Engineer: The surface this nanobody covers is a stretch of strand and neighbouring helices on YoeB, a bacterial endoribonuclease.

The target is: MELRWSKNALKDIEYWKKTDSTKVKRIKELINNIVDSPYEGIGKPEPLRFEWTGYWSRRINSEHRLIYKYNEQYIEIVSCRYHYGK

The starting binder is: QVQLVESGGGLVQPGGSLRLSCVDSRSTSIILPSNWYRQAPGKERELVAALLGRSSTYYADSVKGRFTISRDNAKNTVYLQMRDLKPEDTAVYYCNLLLLNPDVDDPWGQGTQVTVSS

Backbone model:
Amino acid sequence: MELRWSKNALKDIEYWKKTDSTKVKRIKELINNIVDSPYEGIGKPEPLRFEWTGYWSRRINSEHRLIYKYNEQYIEIVSCRYHYGK
Amino acid sequence: QVQLVESGGGLVQPGGSLRLSCVDSRSTSIILPSNWYRQAPGKERELVAALLGRSSTYYADSVKGRFTISRDNAKNTVYLQMRDLKPEDTAVYYCNLLLLNPDVDDPWGQGTQVTVSS
């Protein structure tokens, strides 16, 4: 299983490393859970819709989401700051 | 414990080259991104280069075209090849990995000094 980070996700995790390490810890917890159970578990896993079909979210907190895509070969981390989708 | 060891720094003239190495003995999390940072005296630590996945990379604008990040999986080593070095590149260089263990803060090591001076 491979972990792939988008450039946006890199910006987001670097922001959290500088500003709030508790978010880094939470993101690590979410990723570990995705590895074990891609579509169930902590952070209220939800599928995204429309142009984001195939992507899922997990709650970092009330404001921030981890957006990812899972398949048998890799987990793509798309973003881990702010809230995607309306 | 973190067992990242940076090496390969030194004193070099402007226009010169250095290759930094970072040996990672924590082989259980090889899927983590591998990053190089630098910190000049009195400045914030900045991300210089990152491996984002198998073939995807990031470079800060200030080093794009001059620095190349790579990984040798057989040696668990991440390299930063630096070419056309400038006085502005003078800093302590650190490598860092995002550990997936949520109960561990990822402390920074001692780093390796790069000094570009005539």

Analyst: Every structure and outcome here is a computed prediction, with no laboratory measurement behind it. Numbering runs sequentially along each chain, without an antibody scheme, and all replacements are in the binder.

Engineer: Is p.Tyr58Lys, in CDR2, bad news for binding?

Analyst: Yes, predicted binding suffers. Tyrosine rests against target Leu10, which lysine only grazes, and binder Leu47 loses its contacts with target Leu10 and Glu14. A ring probably covers that hydrophobic spot better.

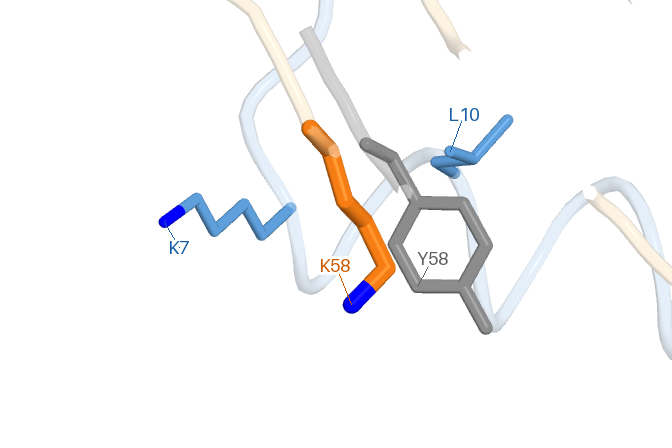
Here p.Tyr58Lys appears beside target Lys7 and Leu10, with the old side chain gray, the new one orange and target residues blue. Each close-up shows one of several predicted models, with close polar atoms joined by dashes; the text goes by what most predictions agree on, which may be fewer bonds.

Engineer: Should I expect p.Leu52Tyr, also in CDR2, to leave binding intact or change it?

Analyst: Expect a change for the worse. Both residues form a backbone hydrogen bond with target Trp5 and touch Trp5, Lys7 and Leu10. Tyrosine even adds target Ser6, so the contacts don't explain the drop.

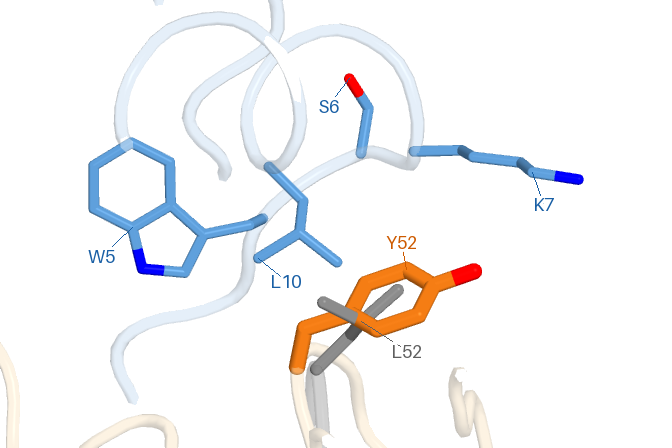
The p.Leu52Tyr site is shown with target Trp5, Ser6, Lys7 and Leu10.

Engineer: I'm deciding whether to order the CDR3 mutant p.Leu98Phe. Does it bind better or worse?

Analyst: Better, by prediction, and it becomes the current lead. Phenylalanine keeps leucine's contacts with target Trp5, Ile13 and Lys28 and adds Leu3 and Ile31. The larger ring seems to fill this hydrophobic patch, outweighing a lost hydrogen bond from binder Val104 to target Lys28.

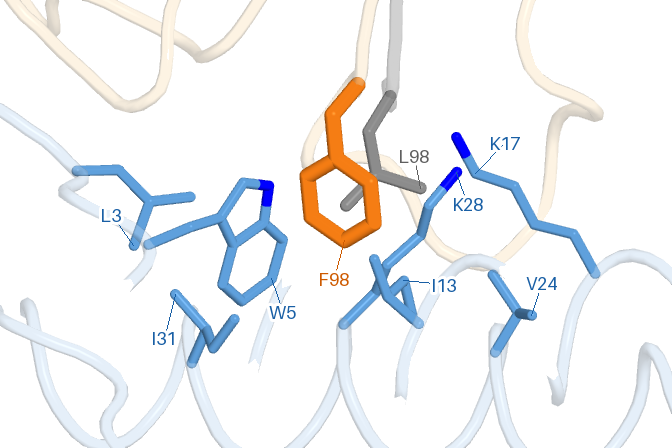
Target Leu3, Trp5, Ile13, Lys28 and Ile31 are drawn around p.Leu98Phe.

Engineer: I'm planning to add p.Pro33Phe in CDR1. What happens to binding?

Analyst: Modelled binding increases, so the current lead now carries both phenylalanines. Proline touches target Leu3 and Trp5, whereas the ring reaches Trp5, Leu10 and Ile13. Binder Phe98 also gains target Lys17 and Val24. Better coverage of the helices may offset CDR1's lost contacts with target Met1 and Val35.

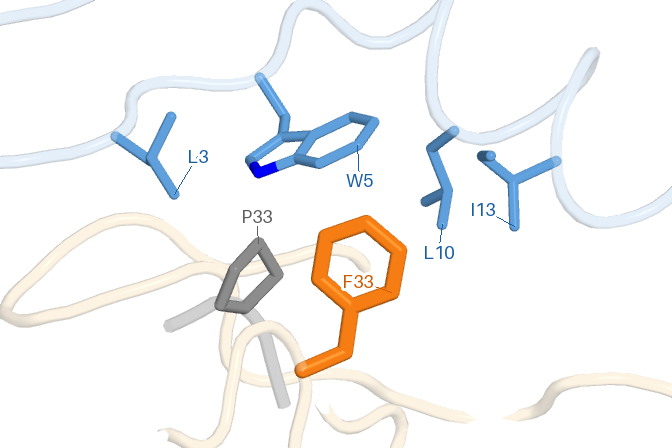
This view shows p.Pro33Phe with target Leu3, Trp5, Leu10 and Ile13.

Engineer: Frankly, is p.Leu99Gln in CDR3 bad news?

Analyst: Yes, computed binding suffers. The backbone hydrogen bond to target Lys28 survives, but binder Phe98 loses target Lys17 and Val24. Leucine may help indirectly, by supporting the loop's shape.

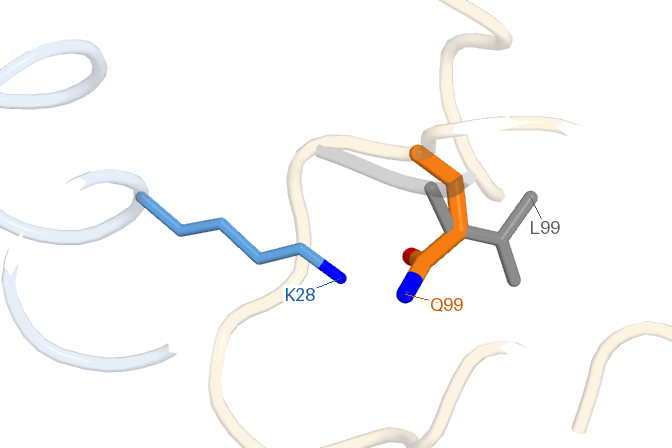
Target Lys28 is drawn beside p.Leu99Gln.

Engineer: Would p.Phe33Leu with p.Tyr58Ile leave binding intact?

Analyst: No, the predicted change is for the worse. Binder Leu33 keeps target Trp5 and Leu10 but loses Ile13, while binder Ile58 keeps target Leu10 and adds Lys7. Two rings disappear together, so neither replacement can take the blame alone.

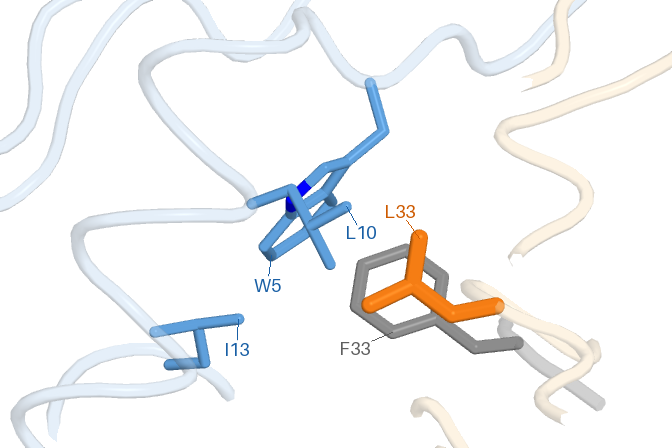
The p.Phe33Leu replacement appears with target Trp5, Leu10 and Ile13.

Engineer: If I order p.Tyr58Asp, is it better or worse than the current lead?

Analyst: Worse; expected binding drops. Aspartate still touches target Leu10 and adds Lys7, but forms no salt bridge with it. A small charged group is probably a poor substitute for a ring against leucine.

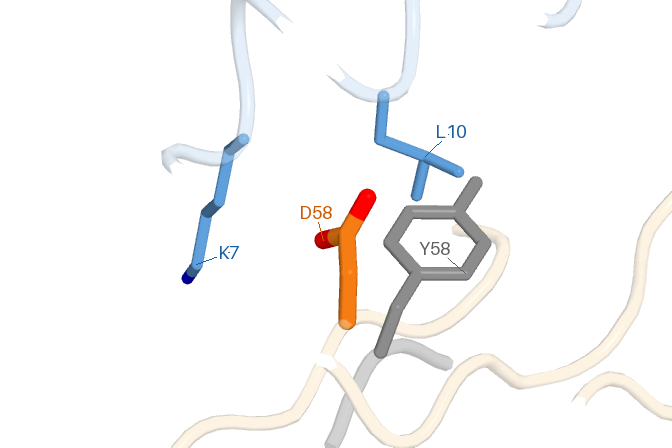
Target Lys7 and Leu10 are shown with p.Tyr58Asp.

Engineer: Suppose I introduce p.Tyr58Ile with p.Leu100Ser in CDR3. What happens?

Analyst: Predicted binding decreases sharply. Serine keeps the backbone hydrogen bond to target Asn32 but gives up leucine's packing against target Ile31 and Asn32. Binder Ile58 again touches target Lys7 and Leu10, while binder Leu47 loses Leu10. Either replacement could contribute.

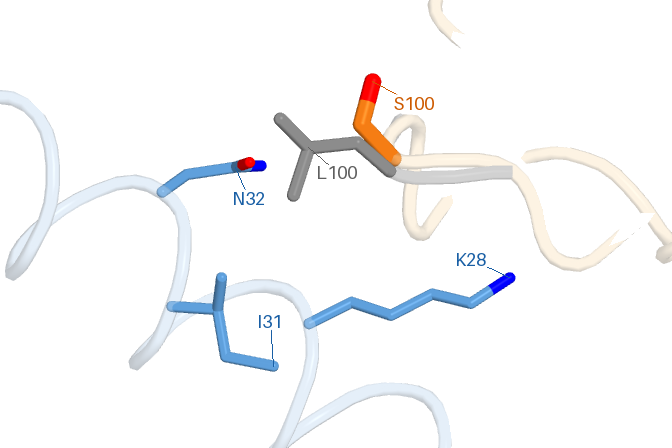
This close-up shows p.Leu100Ser with target Lys28, Ile31 and Asn32.

Engineer: Is p.Leu100Thr on its own bad news?

Analyst: Yes, modelled binding suffers badly. Threonine adds a hydrogen bond to target Asn32, yet loses the same packing as serine. This suggests that nonpolar coverage around target Ile31 is worth more than an extra polar contact.

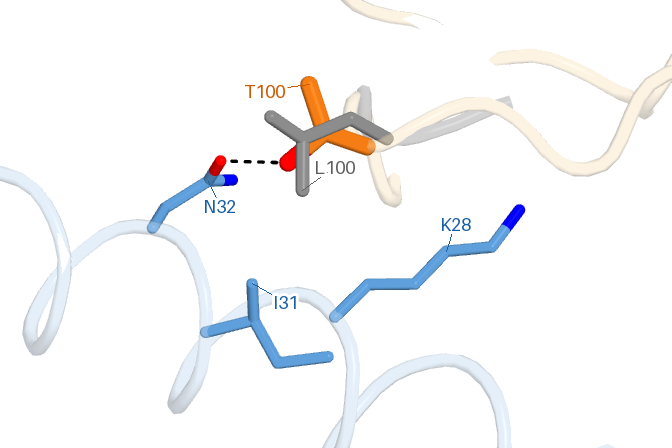
Target Lys28, Ile31 and Asn32 accompany p.Leu100Thr.

Engineer: Should I expect p.Leu99Trp to change binding?

Analyst: Yes, for the worse, according to the prediction. The backbone bond to target Lys28 persists, and binder Leu32 gains contacts with target Leu3 and Trp5. Nothing in those contacts accounts for the decline.

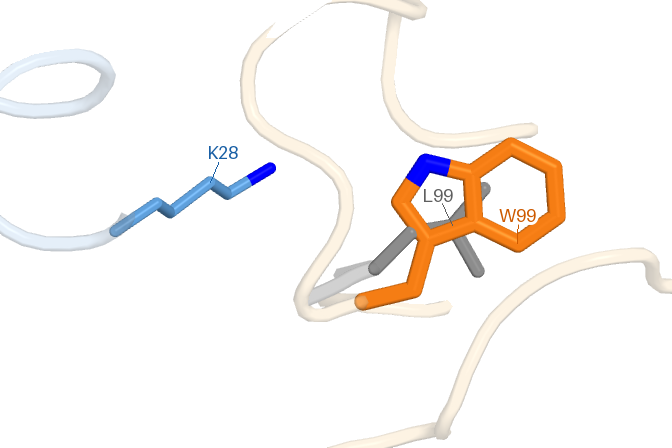
The p.Leu99Trp site is drawn with target Lys28.

Engineer: I'm considering p.Asn35Asp in CDR1 with p.Asn101Glu in CDR3. Better or worse?

Analyst: Far worse; predicted binding drops steeply. The asparagines only brush target Lys17 and Lys28, respectively, and the mutant cannot be placed reliably, leaving no new contacts to interpret. Putting acids near lysines doesn't guarantee useful salt bridges.

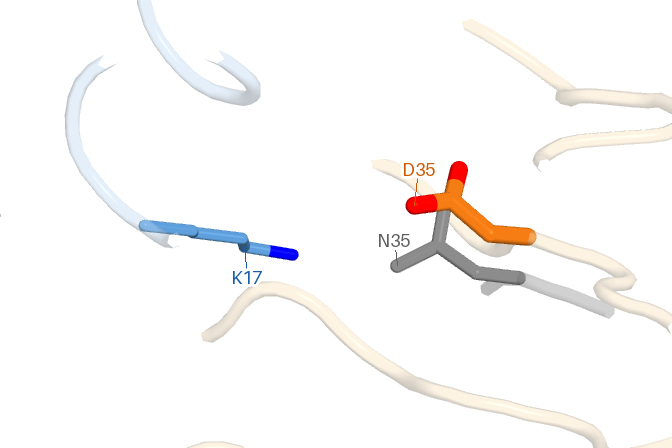
Target Lys17 appears beside p.Asn35Asp.

Engineer: What happens if I introduce p.Leu32Tyr in CDR1 with p.Asn101Gly?

Analyst: Computed binding decreases greatly, and the binder shifts. Tyrosine leans on target Leu3, which leucine only skims, and glycine grazes target Asn32 instead of Lys28. Binder Phe98 loses target Lys17 and Val24, and binder Pro102 loses target Glu29. Added bulk, a looser loop or both could be responsible.

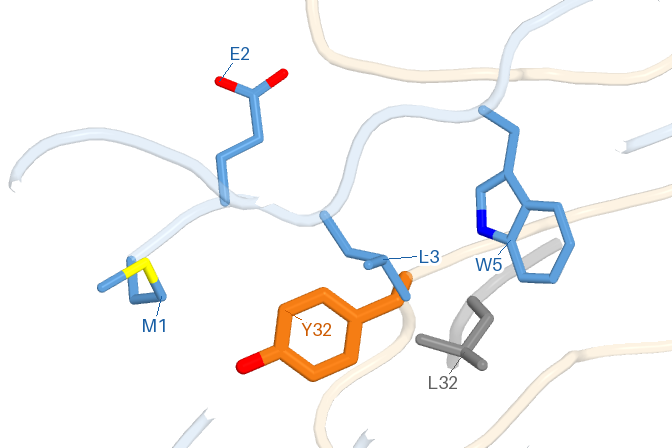
Here p.Leu32Tyr is shown with target Met1, Glu2, Leu3 and Trp5.

Engineer: Plainly, is p.Phe98Glu bad news?

Analyst: Yes, predicted binding suffers severely. Phenylalanine lies against target Ile13, Lys17, Val24 and Lys28, whereas glutamate yields no dependable arrangement. Despite its lysines, this patch seems to want a hydrophobic partner, perhaps because their long carbon chains help line it.

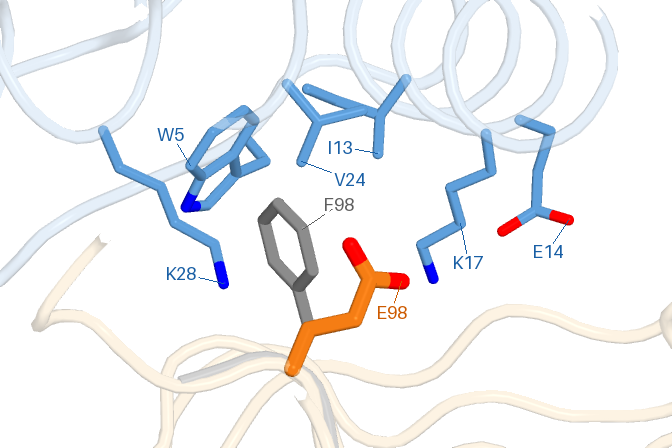
The p.Phe98Glu mutant is laid onto the earlier design's pose, with target Trp5, Ile13, Glu14, Lys17, Val24 and Lys28.

Engineer: Does p.Leu99Pro leave binding intact or change it?

Analyst: It changes modelled binding much for the worse. The backbone bond to target Lys28 remains, so the contacts offer no explanation. Proline's restricted backbone may strain a loop that leucine supports.

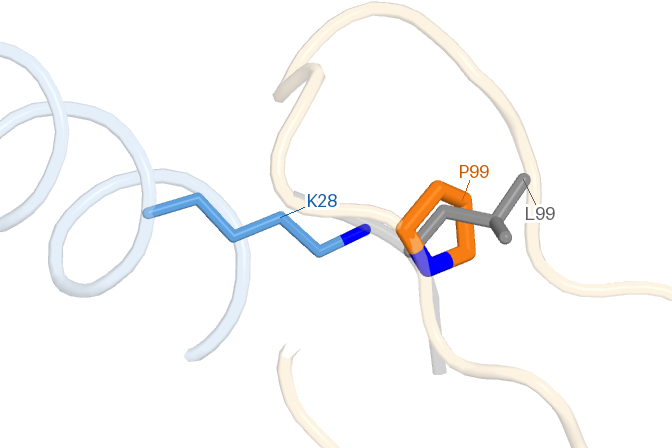
This view pairs p.Leu99Pro with target Lys28.

Engineer: I might order p.Ile30Thr with p.Phe33Ile, both in CDR1. Better or worse than the current lead?

Analyst: Better; predicted binding improves, and both join the current lead. Binder Ile30 has no steady contact, while threonine brushes target Leu3. Binder Ile33 keeps only target Trp5, but binder Leu32 now packs against target Leu3 and Trp5, and binder Leu52 gains a backbone bond with Trp5. The loops may sit better along the strand, though neither replacement earns separate credit.

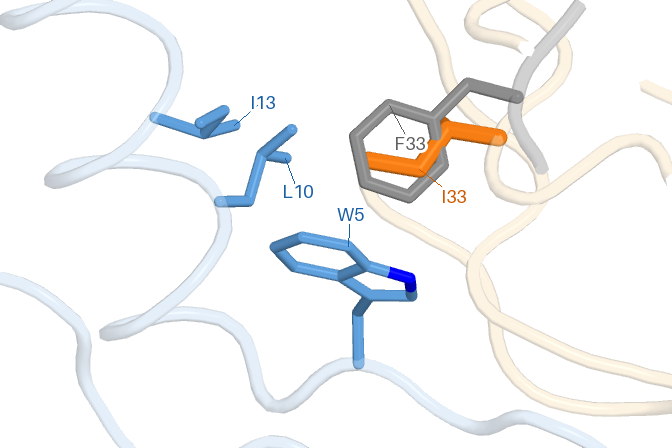
Target Trp5, Leu10 and Ile13 are drawn with p.Phe33Ile.

Engineer: I'm planning p.Arg54Tyr in CDR2. What happens to binding?

Analyst: Expected binding stays about the same, so the current lead keeps arginine. Tyrosine retains the packing and backbone bond with target Glu2, adds contacts with Arg4, Gln73 and Tyr74, and hydrogen bonds to Gln73. Binder Leu52 meanwhile loses target Lys7. A wider footprint need not be a better one.

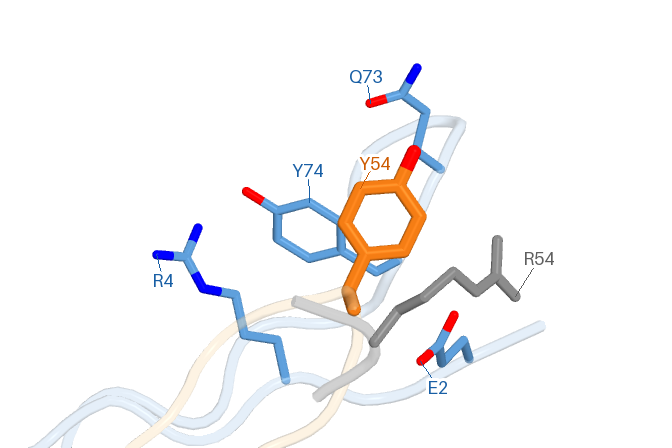
The p.Arg54Tyr site appears with target Glu2, Arg4, Gln73 and Tyr74.

Engineer: Is p.Ile33Phe with p.Leu52Gln bad news?

Analyst: Yes, computed binding suffers heavily. Phenylalanine adds target Leu10 to its Trp5 contact, but glutamine loses target Lys7 and Leu10 and trades the backbone pairing with Trp5 for a side-chain bond to that backbone. Binder Leu32 also loses target Trp5. Losing leucine's fit is a plausible cause, though it isn't isolated here.

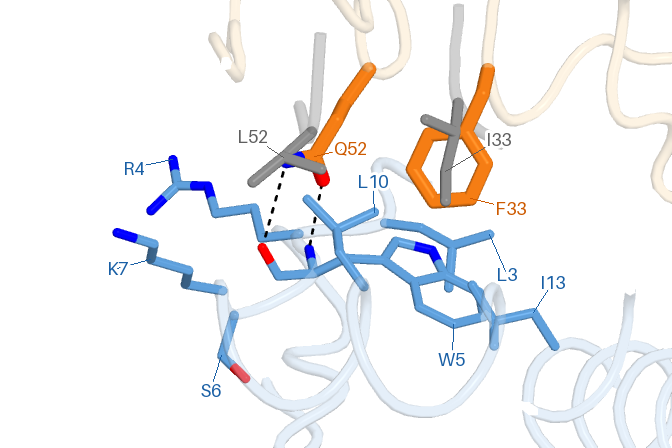
Both p.Leu52Gln and p.Ile33Phe are shown with target residues including Trp5, Lys7, Leu10 and Ile13.

Engineer: Which design comes out best overall?

Analyst: The one carrying p.Ile30Thr, p.Pro33Ile and p.Leu98Phe. It is predicted to bind far better than the start, with a confidently modelled interface.

Its sequence is: QVQLVESGGGLVQPGGSLRLSCVDSRSTSTILISNWYRQAPGKERELVAALLGRSSTYYADSVKGRFTISRDNAKNTVYLQMRDLKPEDTAVYYCNLFLLNPDVDDPWGQGTQVTVSS

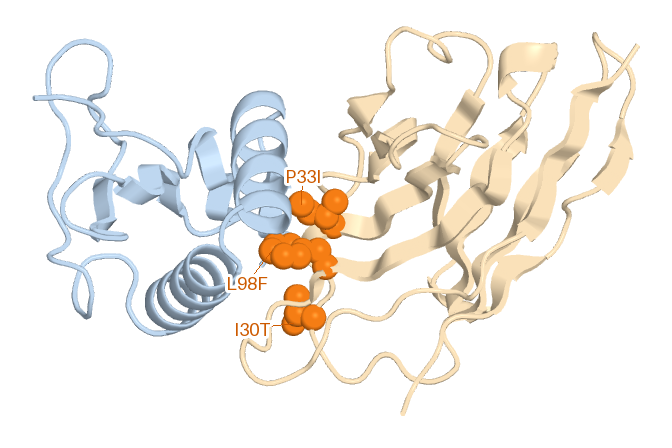
The final complex shows the target in pale blue and the binder in pale orange, with side chains that differ from the start as orange spheres.

Engineer: So what does this target want from a binder?

Analyst: The predictions favor well-fitted hydrophobic side chains. That means an aromatic binder Phe98 among target Trp5, Ile13 and Val24, binder Leu100 against target Ile31, and binder Leu52 and Tyr58 over target Leu10. In CDR1 they favor Thr30 and Ile33 together, with Leu32 covering target Leu3 and Trp5. Binder Leu99 is worth keeping, although its contact is through the backbone.

Polar contacts surround that core. Binder Leu52 pairs with the backbone of target Trp5. Binder Tyr37 hydrogen bonds to target Glu14 and Lys17, and binder Asp103 and Asp106 form salt bridges with target Lys25 and Lys28, though no mutant tests those three binder residues.

The predictions argue against charge at binder positions 58 and 98, small polar residues at 100, tyrosine at 52, proline at 99, and paired acids at 35 and 101.